Client: The target is a polymerase nucleotidyl transferase domain-containing protein from Campylobacterota, possibly just one domain of it: MKDLFLLNTLKTLKPLLQKDGFIIDGVFGSYARDENTLQSDVDILYHLDDIFYSKYVGFTGFKKLDEIKKTISDSLGKKIDLAPKNNLSKTAQKYILSEVVYV

The starting nanobody, numbered sequentially along its chain, is: QVQLQESGGGLVQPGGSLRLSCAASGRTFNIPMGSWFRQAPGKEREFVAVAYVEDGSTFYADSVQGRFTVSRDDAKNTVYLQMNSLKPEDTAVYYCAILLERRGGTPKMYWGQGTQVTVSA

Consultant: All structures and binding changes here are computed, with none measured in the lab.

Client: How would you classify the effect of E101L+M109F on binding: increased, decreased or unchanged?

Consultant: Decreased, and sharply, in the prediction. In the binder's CDR3, Glu101 forms a salt bridge with target Lys19 and rests against Leu16, while Met109 lies against target Asp74 and Ser75. Leucine cannot pair with a charge, and phenylalanine is bulkier and stiffer than methionine. The mutant has no reliable pose, and either swap could be responsible.

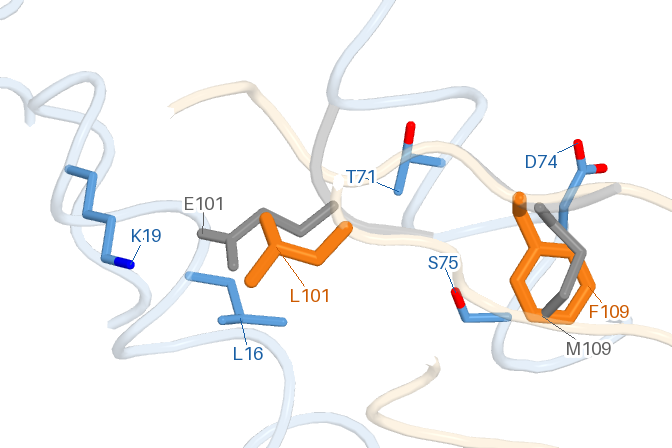
E101L+M109F near target Leu16, Lys19, Asp74 and Ser75, with old side chains gray, new ones orange and target residues blue. Only one of the repeated predictions is pictured each time, with dashes for its possible hydrogen bonds; only those that persist from model to model count as bonds in the text.

Client: Might E101L alone be expected to bind more poorly than the start?

Consultant: Yes, poorer binding is expected, again without a dependable pose. Leucine could suit target Leu16, but that apparently cannot replace the salt bridge to Lys19. The drop is smaller than the pair's, suggesting M109F adds harm there.

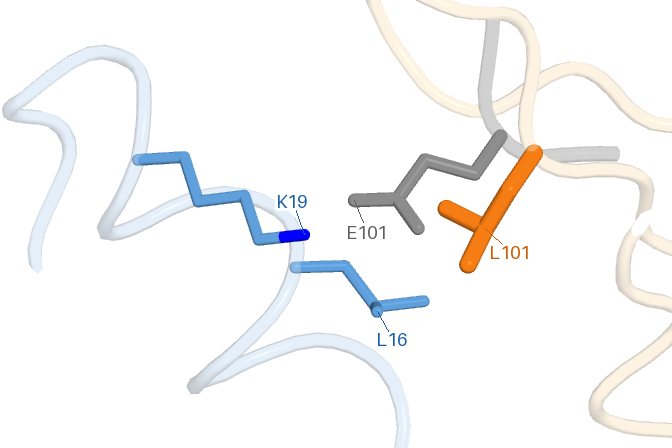
E101L beside target Leu16 and Lys19.

Client: I'm tempted to drop M109D from the panel. Would I miss a better binder?

Consultant: No, drop it; predicted binding declines steeply, and the binder's placement becomes uncertain. Aspartate shortens the side chain that lies against target Asp74 and Ser75, and probably brings like charges together.

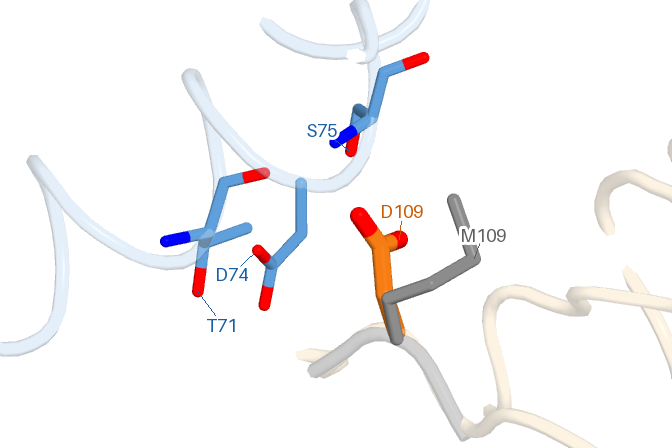
M109D laid onto the earlier pose, near target Thr71, Asp74 and Ser75.

Client: Which way does E101W+P107Q move binding?

Consultant: Far down, as modelled, with no settled pose. Tryptophan gives up the salt bridge to target Lys19. Glutamine replaces CDR3's Pro107, which nestles against target Leu16 and Leu17 while its backbone hydrogen-bonds to Thr71. This mutant cannot separate those effects.

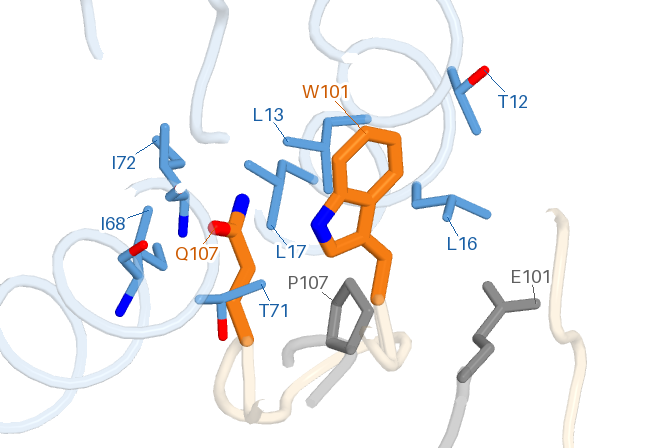
E101W+P107Q laid onto the earlier pose, near target Leu13, Leu16, Leu17 and Thr71.

Client: Might T106N bind more poorly?

Consultant: Yes, much poorer binding is expected. Thr106 in CDR3 hydrogen-bonds to target Asp20 and Lys64 and touches Ile68. Asparagine can hydrogen-bond too, but has a different reach and lacks threonine's methyl group. With no trustworthy pose, I can only infer that the exact shape matters.

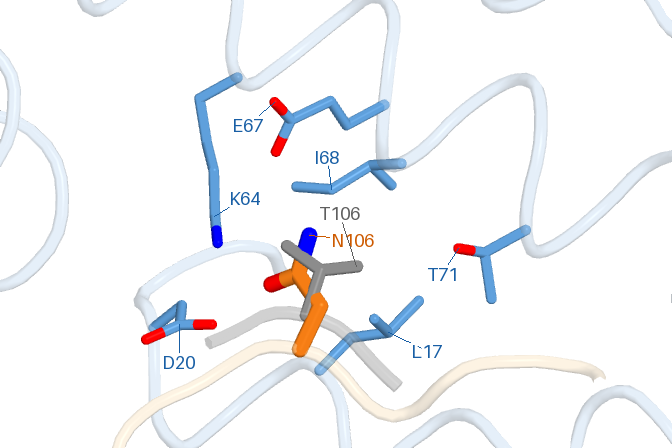
T106N among target Asp20, Lys64 and Ile68.

Client: Would leaving out Y52G cost me a better binder?

Consultant: No, its predicted binding is weaker. Tyr52 in CDR2 lies against target Asn8 and Thr9, hydrogen-bonding to both the side chain and backbone of Thr9. Glycine removes the ring and hydroxyl, which may be why the pose becomes doubtful.

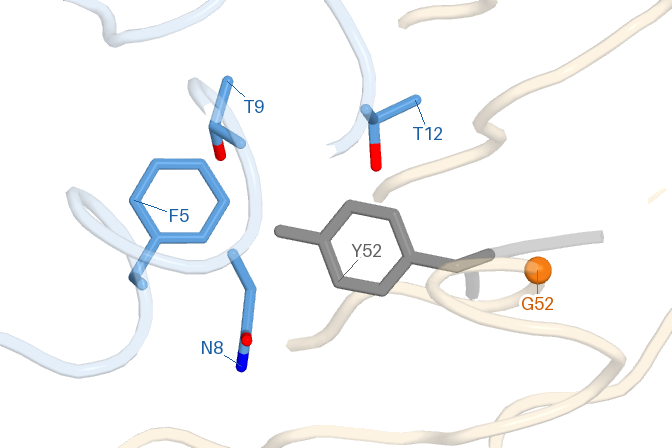
Y52G beside target Phe5, Asn8 and Thr9.

Client: How do you classify P107S?

Consultant: Predicted binding is decreased, and no clear pose emerges. Serine could still offer its backbone to target Thr71, but it loses the nonpolar ring against Leu16 and Leu17. It may also loosen a loop that proline holds in shape.

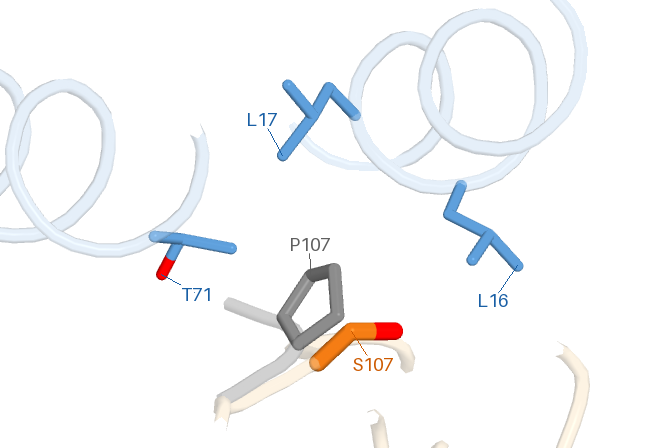
P107S near target Leu16, Leu17 and Thr71.

Client: Should I expect poorer binding from F59Q+P107S than from the start?

Consultant: Yes, poorer binding is expected, with the pose unresolved. Phe59 in CDR2 covers target Leu4 and Asn8, and glutamine makes that contact more polar. But P107S alone brings a broadly similar decline, so this says little about F59Q.

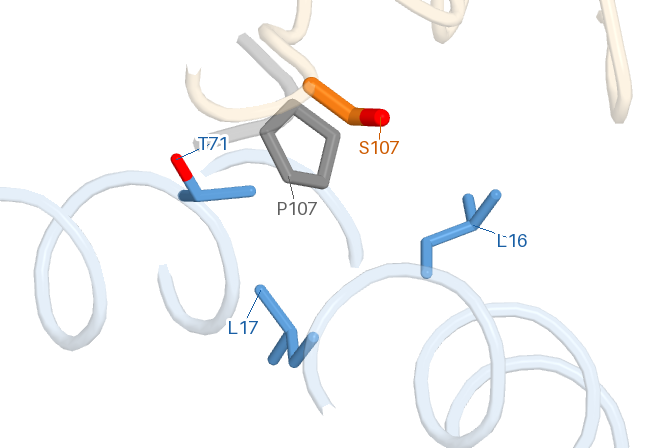
The P107S swap of this pair, near target Leu16, Leu17 and Thr71.

Client: I'm inclined to skip Y52D. Is that a better binder missed?

Consultant: No, skip it; modelled binding falls heavily, further than with glycine, and the pose is unreliable. Aspartate lacks the ring and reach that tyrosine brings to target Asn8 and Thr9. Partly burying a charge there could explain the extra cost.

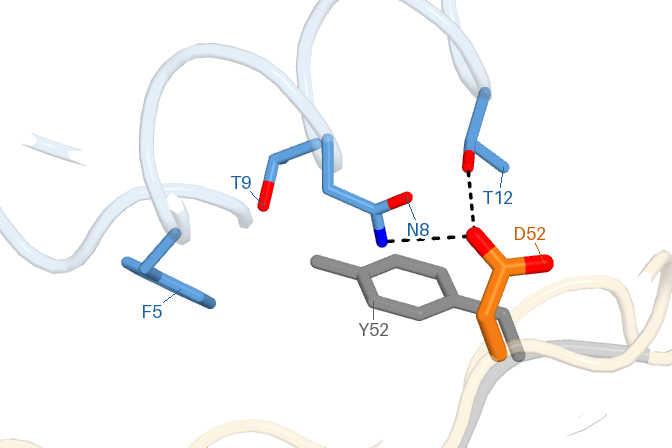
Y52D beside target Phe5, Asn8 and Thr9.

Client: Is binding increased, decreased or unchanged with T106D?

Consultant: Decreased in the prediction, though less than with asparagine, and again without a firm pose. Aspartate might attract target Lys64 while repelling Asp20. Since neutral asparagine fares worse, repulsion cannot be the whole story; losing threonine's hydroxyl and branched shape fits both results.

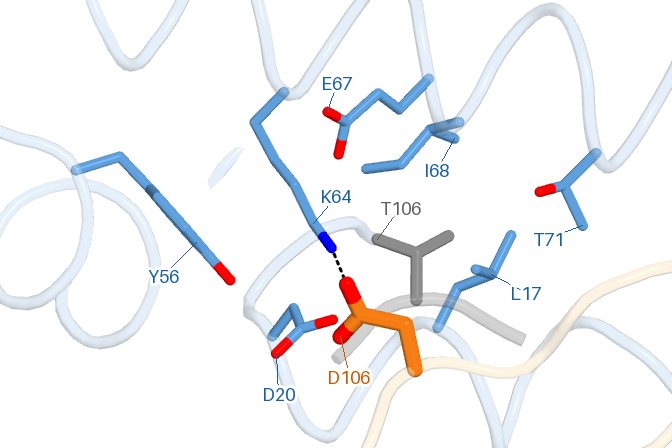
T106D among target Asp20, Lys64 and Ile68.

Client: Might M33E+P107R be a poorer binder?

Consultant: Yes, it is expected to be far poorer, and it cannot be placed with confidence. Met33 in CDR1 touches target Thr9 and Ser75, and Pro107 touches target Leu16 and Leu17. Both swaps put charges where nonpolar side chains sit, a plausible cost that I cannot divide between them.

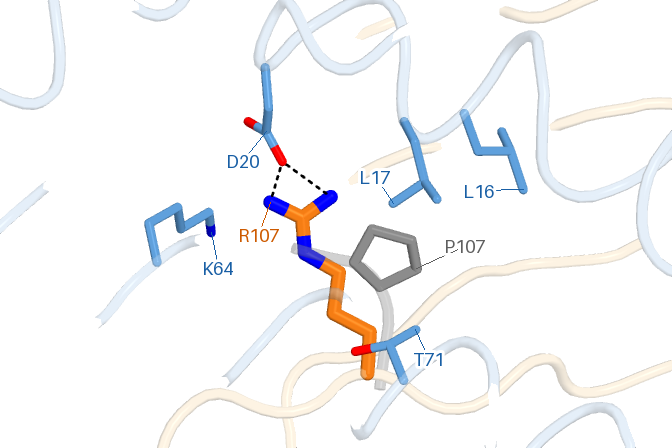
The P107R swap of this pair, near target Leu16, Leu17, Asp20 and Thr71.

Client: Would I lose a better binder by dropping P107Q on its own?

Consultant: No, predicted binding declines greatly, leaving no credible pose. This swap is enough for a large loss without E101W. Like serine, glutamine is polar and frees the backbone, and its greater length may fit even less well beside target Leu16 and Leu17.

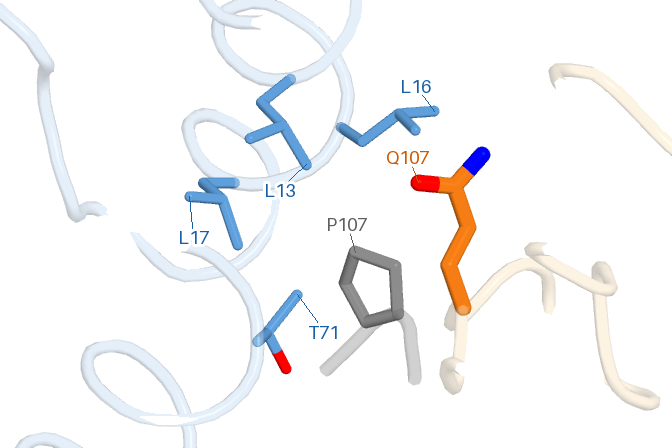
P107Q laid onto the earlier pose, near target Leu16, Leu17 and Thr71.

Client: Where would you class Y52A?

Consultant: Under decreased predicted binding, with an uncertain pose. Alanine is less flexible than glycine yet fares much the same. That points to the missing ring and hydrogen bonds at target Thr9, more than to backbone looseness.

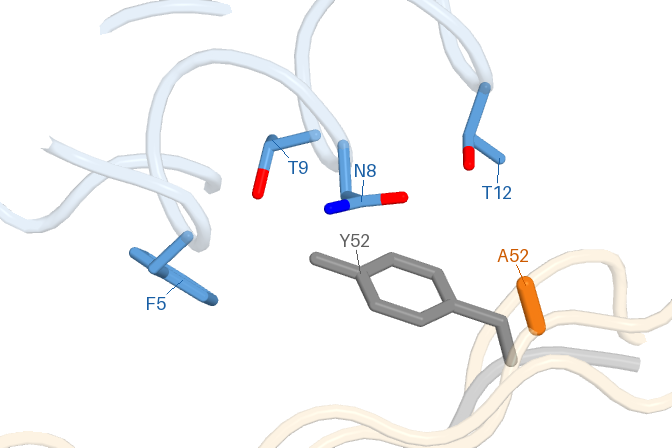
Y52A beside target Phe5, Asn8 and Thr9.

Client: Might G105E bind more poorly?

Consultant: No, it is predicted to bind better, and it becomes the running best. Gly105 in CDR3 only grazes target Asp20, and Glu105 makes no lasting contact with the target, so the contacts don't explain the gain. A steadier loop or longer-range attraction to target Lys64 is possible, but speculative.

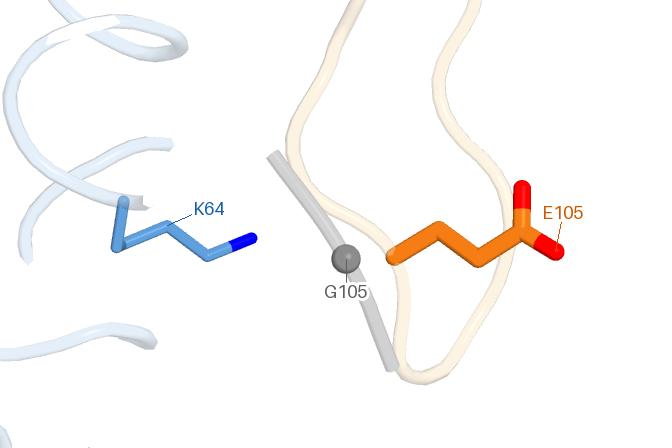
G105E with target Lys64.

Client: I'm tempted to pass over I31R+F59I, added to the running best. Would I miss a better binder?

Consultant: Yes, keep it; predicted binding improves, and both swaps join G105E in the running best. Position 31 in CDR1 has no steady target contact before or after. Ile59 keeps phenylalanine's contacts with target Leu4 and Asn8 and adds Phe5, while binder Met33 loses touch with target Ser75. The branched side chain may fit this nonpolar patch better, but neither swap is isolated.

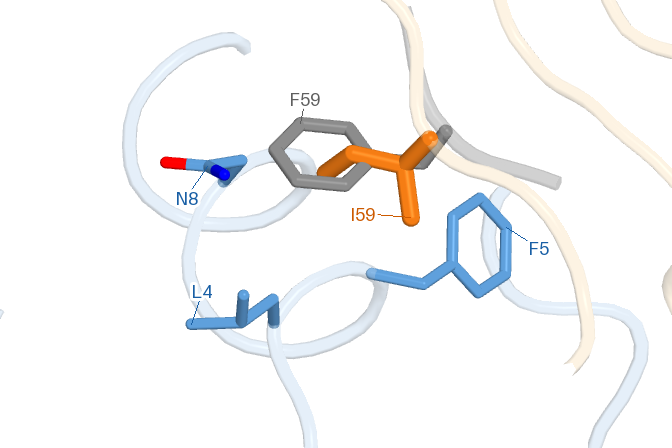
The F59I swap of this pair, against target Leu4, Phe5 and Asn8.

Client: How would you classify V50I+Y52G against that design?

Consultant: Strongly decreased, by prediction, with no convincing pose. Val50 in CDR2 touches target Phe5, and isoleucine adds bulk there. Glycine strips out Tyr52's hydrogen bonds, which now include the backbone of target Phe5 as well as Thr9. Y52G is already unfavorable in the starting design, so V50I's share is unclear.

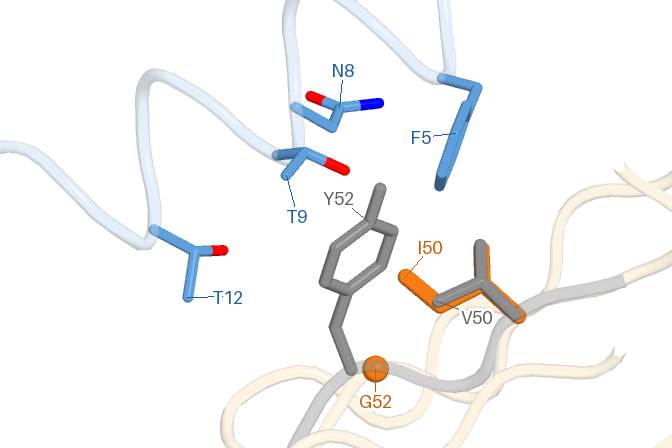
V50I+Y52G laid onto the earlier pose, near target Phe5, Asn8 and Thr9.

Client: Is P32Y likely to bind more poorly than the running best?

Consultant: No, better binding is expected, so it is carried forward. Pro32 in CDR1 touches target Thr12 and Leu16, whereas Tyr32 keeps only Leu16. Binder Met33 regains target Ser75, and binder Pro107 loses target Leu17. The broad ring may cover Leu16 better, or CDR1 may settle differently, but the contacts give no clear reason.

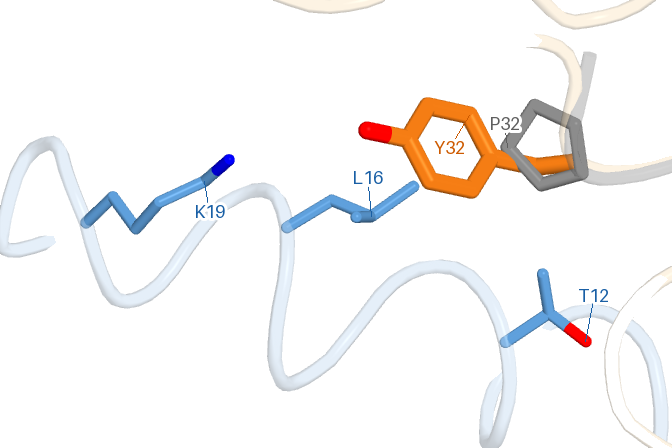
P32Y near target Thr12, Leu16 and Lys19.

Client: If I drop I59F+L99F, am I missing a better binder?

Consultant: No, drop it; computed binding declines sharply. Restoring Phe59 gives up the contact with target Phe5. In CDR3, Leu99 touches target Leu13, and Phe99 spreads onto Leu16 and Thr71 as well, but binder Pro107 loses its backbone hydrogen bond to Thr71. The larger ring may crowd the loop, though either swap could contribute. Touching more residues need not mean a better fit.

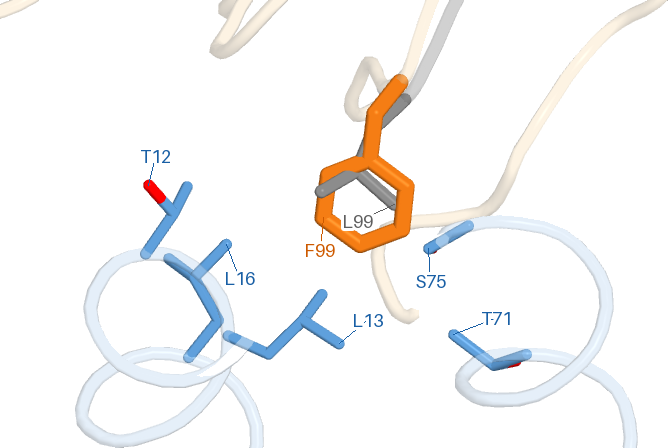
The L99F swap of this pair, near target Leu13, Leu16 and Thr71.

Client: Is binding increased, decreased or unchanged with Y52W+M109I?

Consultant: Greatly decreased in the prediction, with no dependable pose. Tryptophan stays aromatic but is larger and lacks the hydroxyl that tyrosine offers target Phe5 and Thr9. Isoleucine stays nonpolar but is shorter and more branched than the methionine against target Asp74 and Ser75. Either change of shape could be the problem.

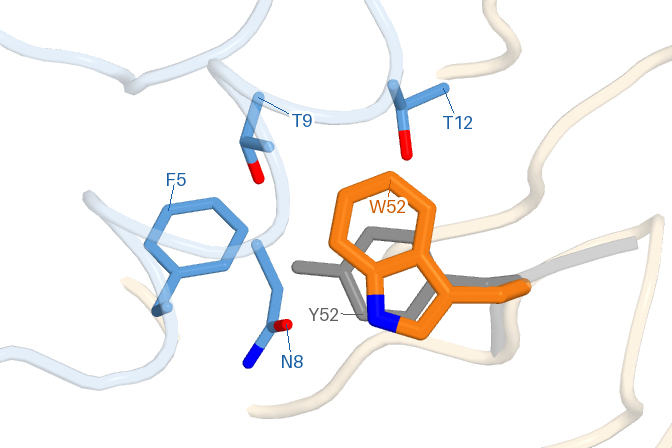
The Y52W swap of this pair laid onto the earlier pose, near target Phe5, Asn8 and Thr9.

Client: Which design comes out best overall?

Consultant: The one carrying I31R+P32Y+F59I+G105E. It has a confidently modelled interface and is predicted to bind far better than the start. Its sequence is: QVQLQESGGGLVQPGGSLRLSCAASGRTFNRYMGSWFRQAPGKEREFVAVAYVEDGSTIYADSVQGRFTVSRDDAKNTVYLQMNSLKPEDTAVYYCAILLERRGETPKMYWGQGTQVTVSA

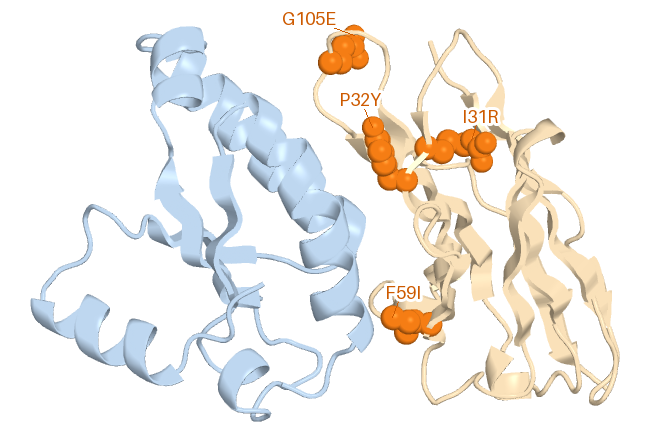
The final complex, with the target pale blue, the binder pale orange and the side chains that differ from the start as orange spheres.

Client: So what does this target want from a binder?

Consultant: The predictions favor close nonpolar packing on its helices, held by well-placed polar contacts. Binder Phe37, Phe47, Val50 and Ile59 gather around target Phe5, and Tyr52 supplies both a ring and hydrogen bonds around target Asn8 and Thr9. Binder Met33 touches target Thr9 and Ser75, Leu99 meets target Leu13, and Tyr32 and Pro107 cover target Leu16.

In CDR3, they favor an acidic residue at 101 for target Lys19, threonine at 106 for target Asp20 and Lys64, and proline at 107 with its backbone bonded to target Thr71. Flexible, uncharged Met109 suits target Asp74 and Ser75, with framework Trp111 also against Asp74.

They argue against shrinking or charging Tyr52, removing Glu101's charge, replacing Thr106 or Pro107 with the polar residues tried, and putting an acid at 109. Extra bulk at 99 is suspect, though seen only in a pair. The predicted gains come with those anchors intact: tyrosine at 32, glutamate at 105, and arginine at 31 together with isoleucine at 59.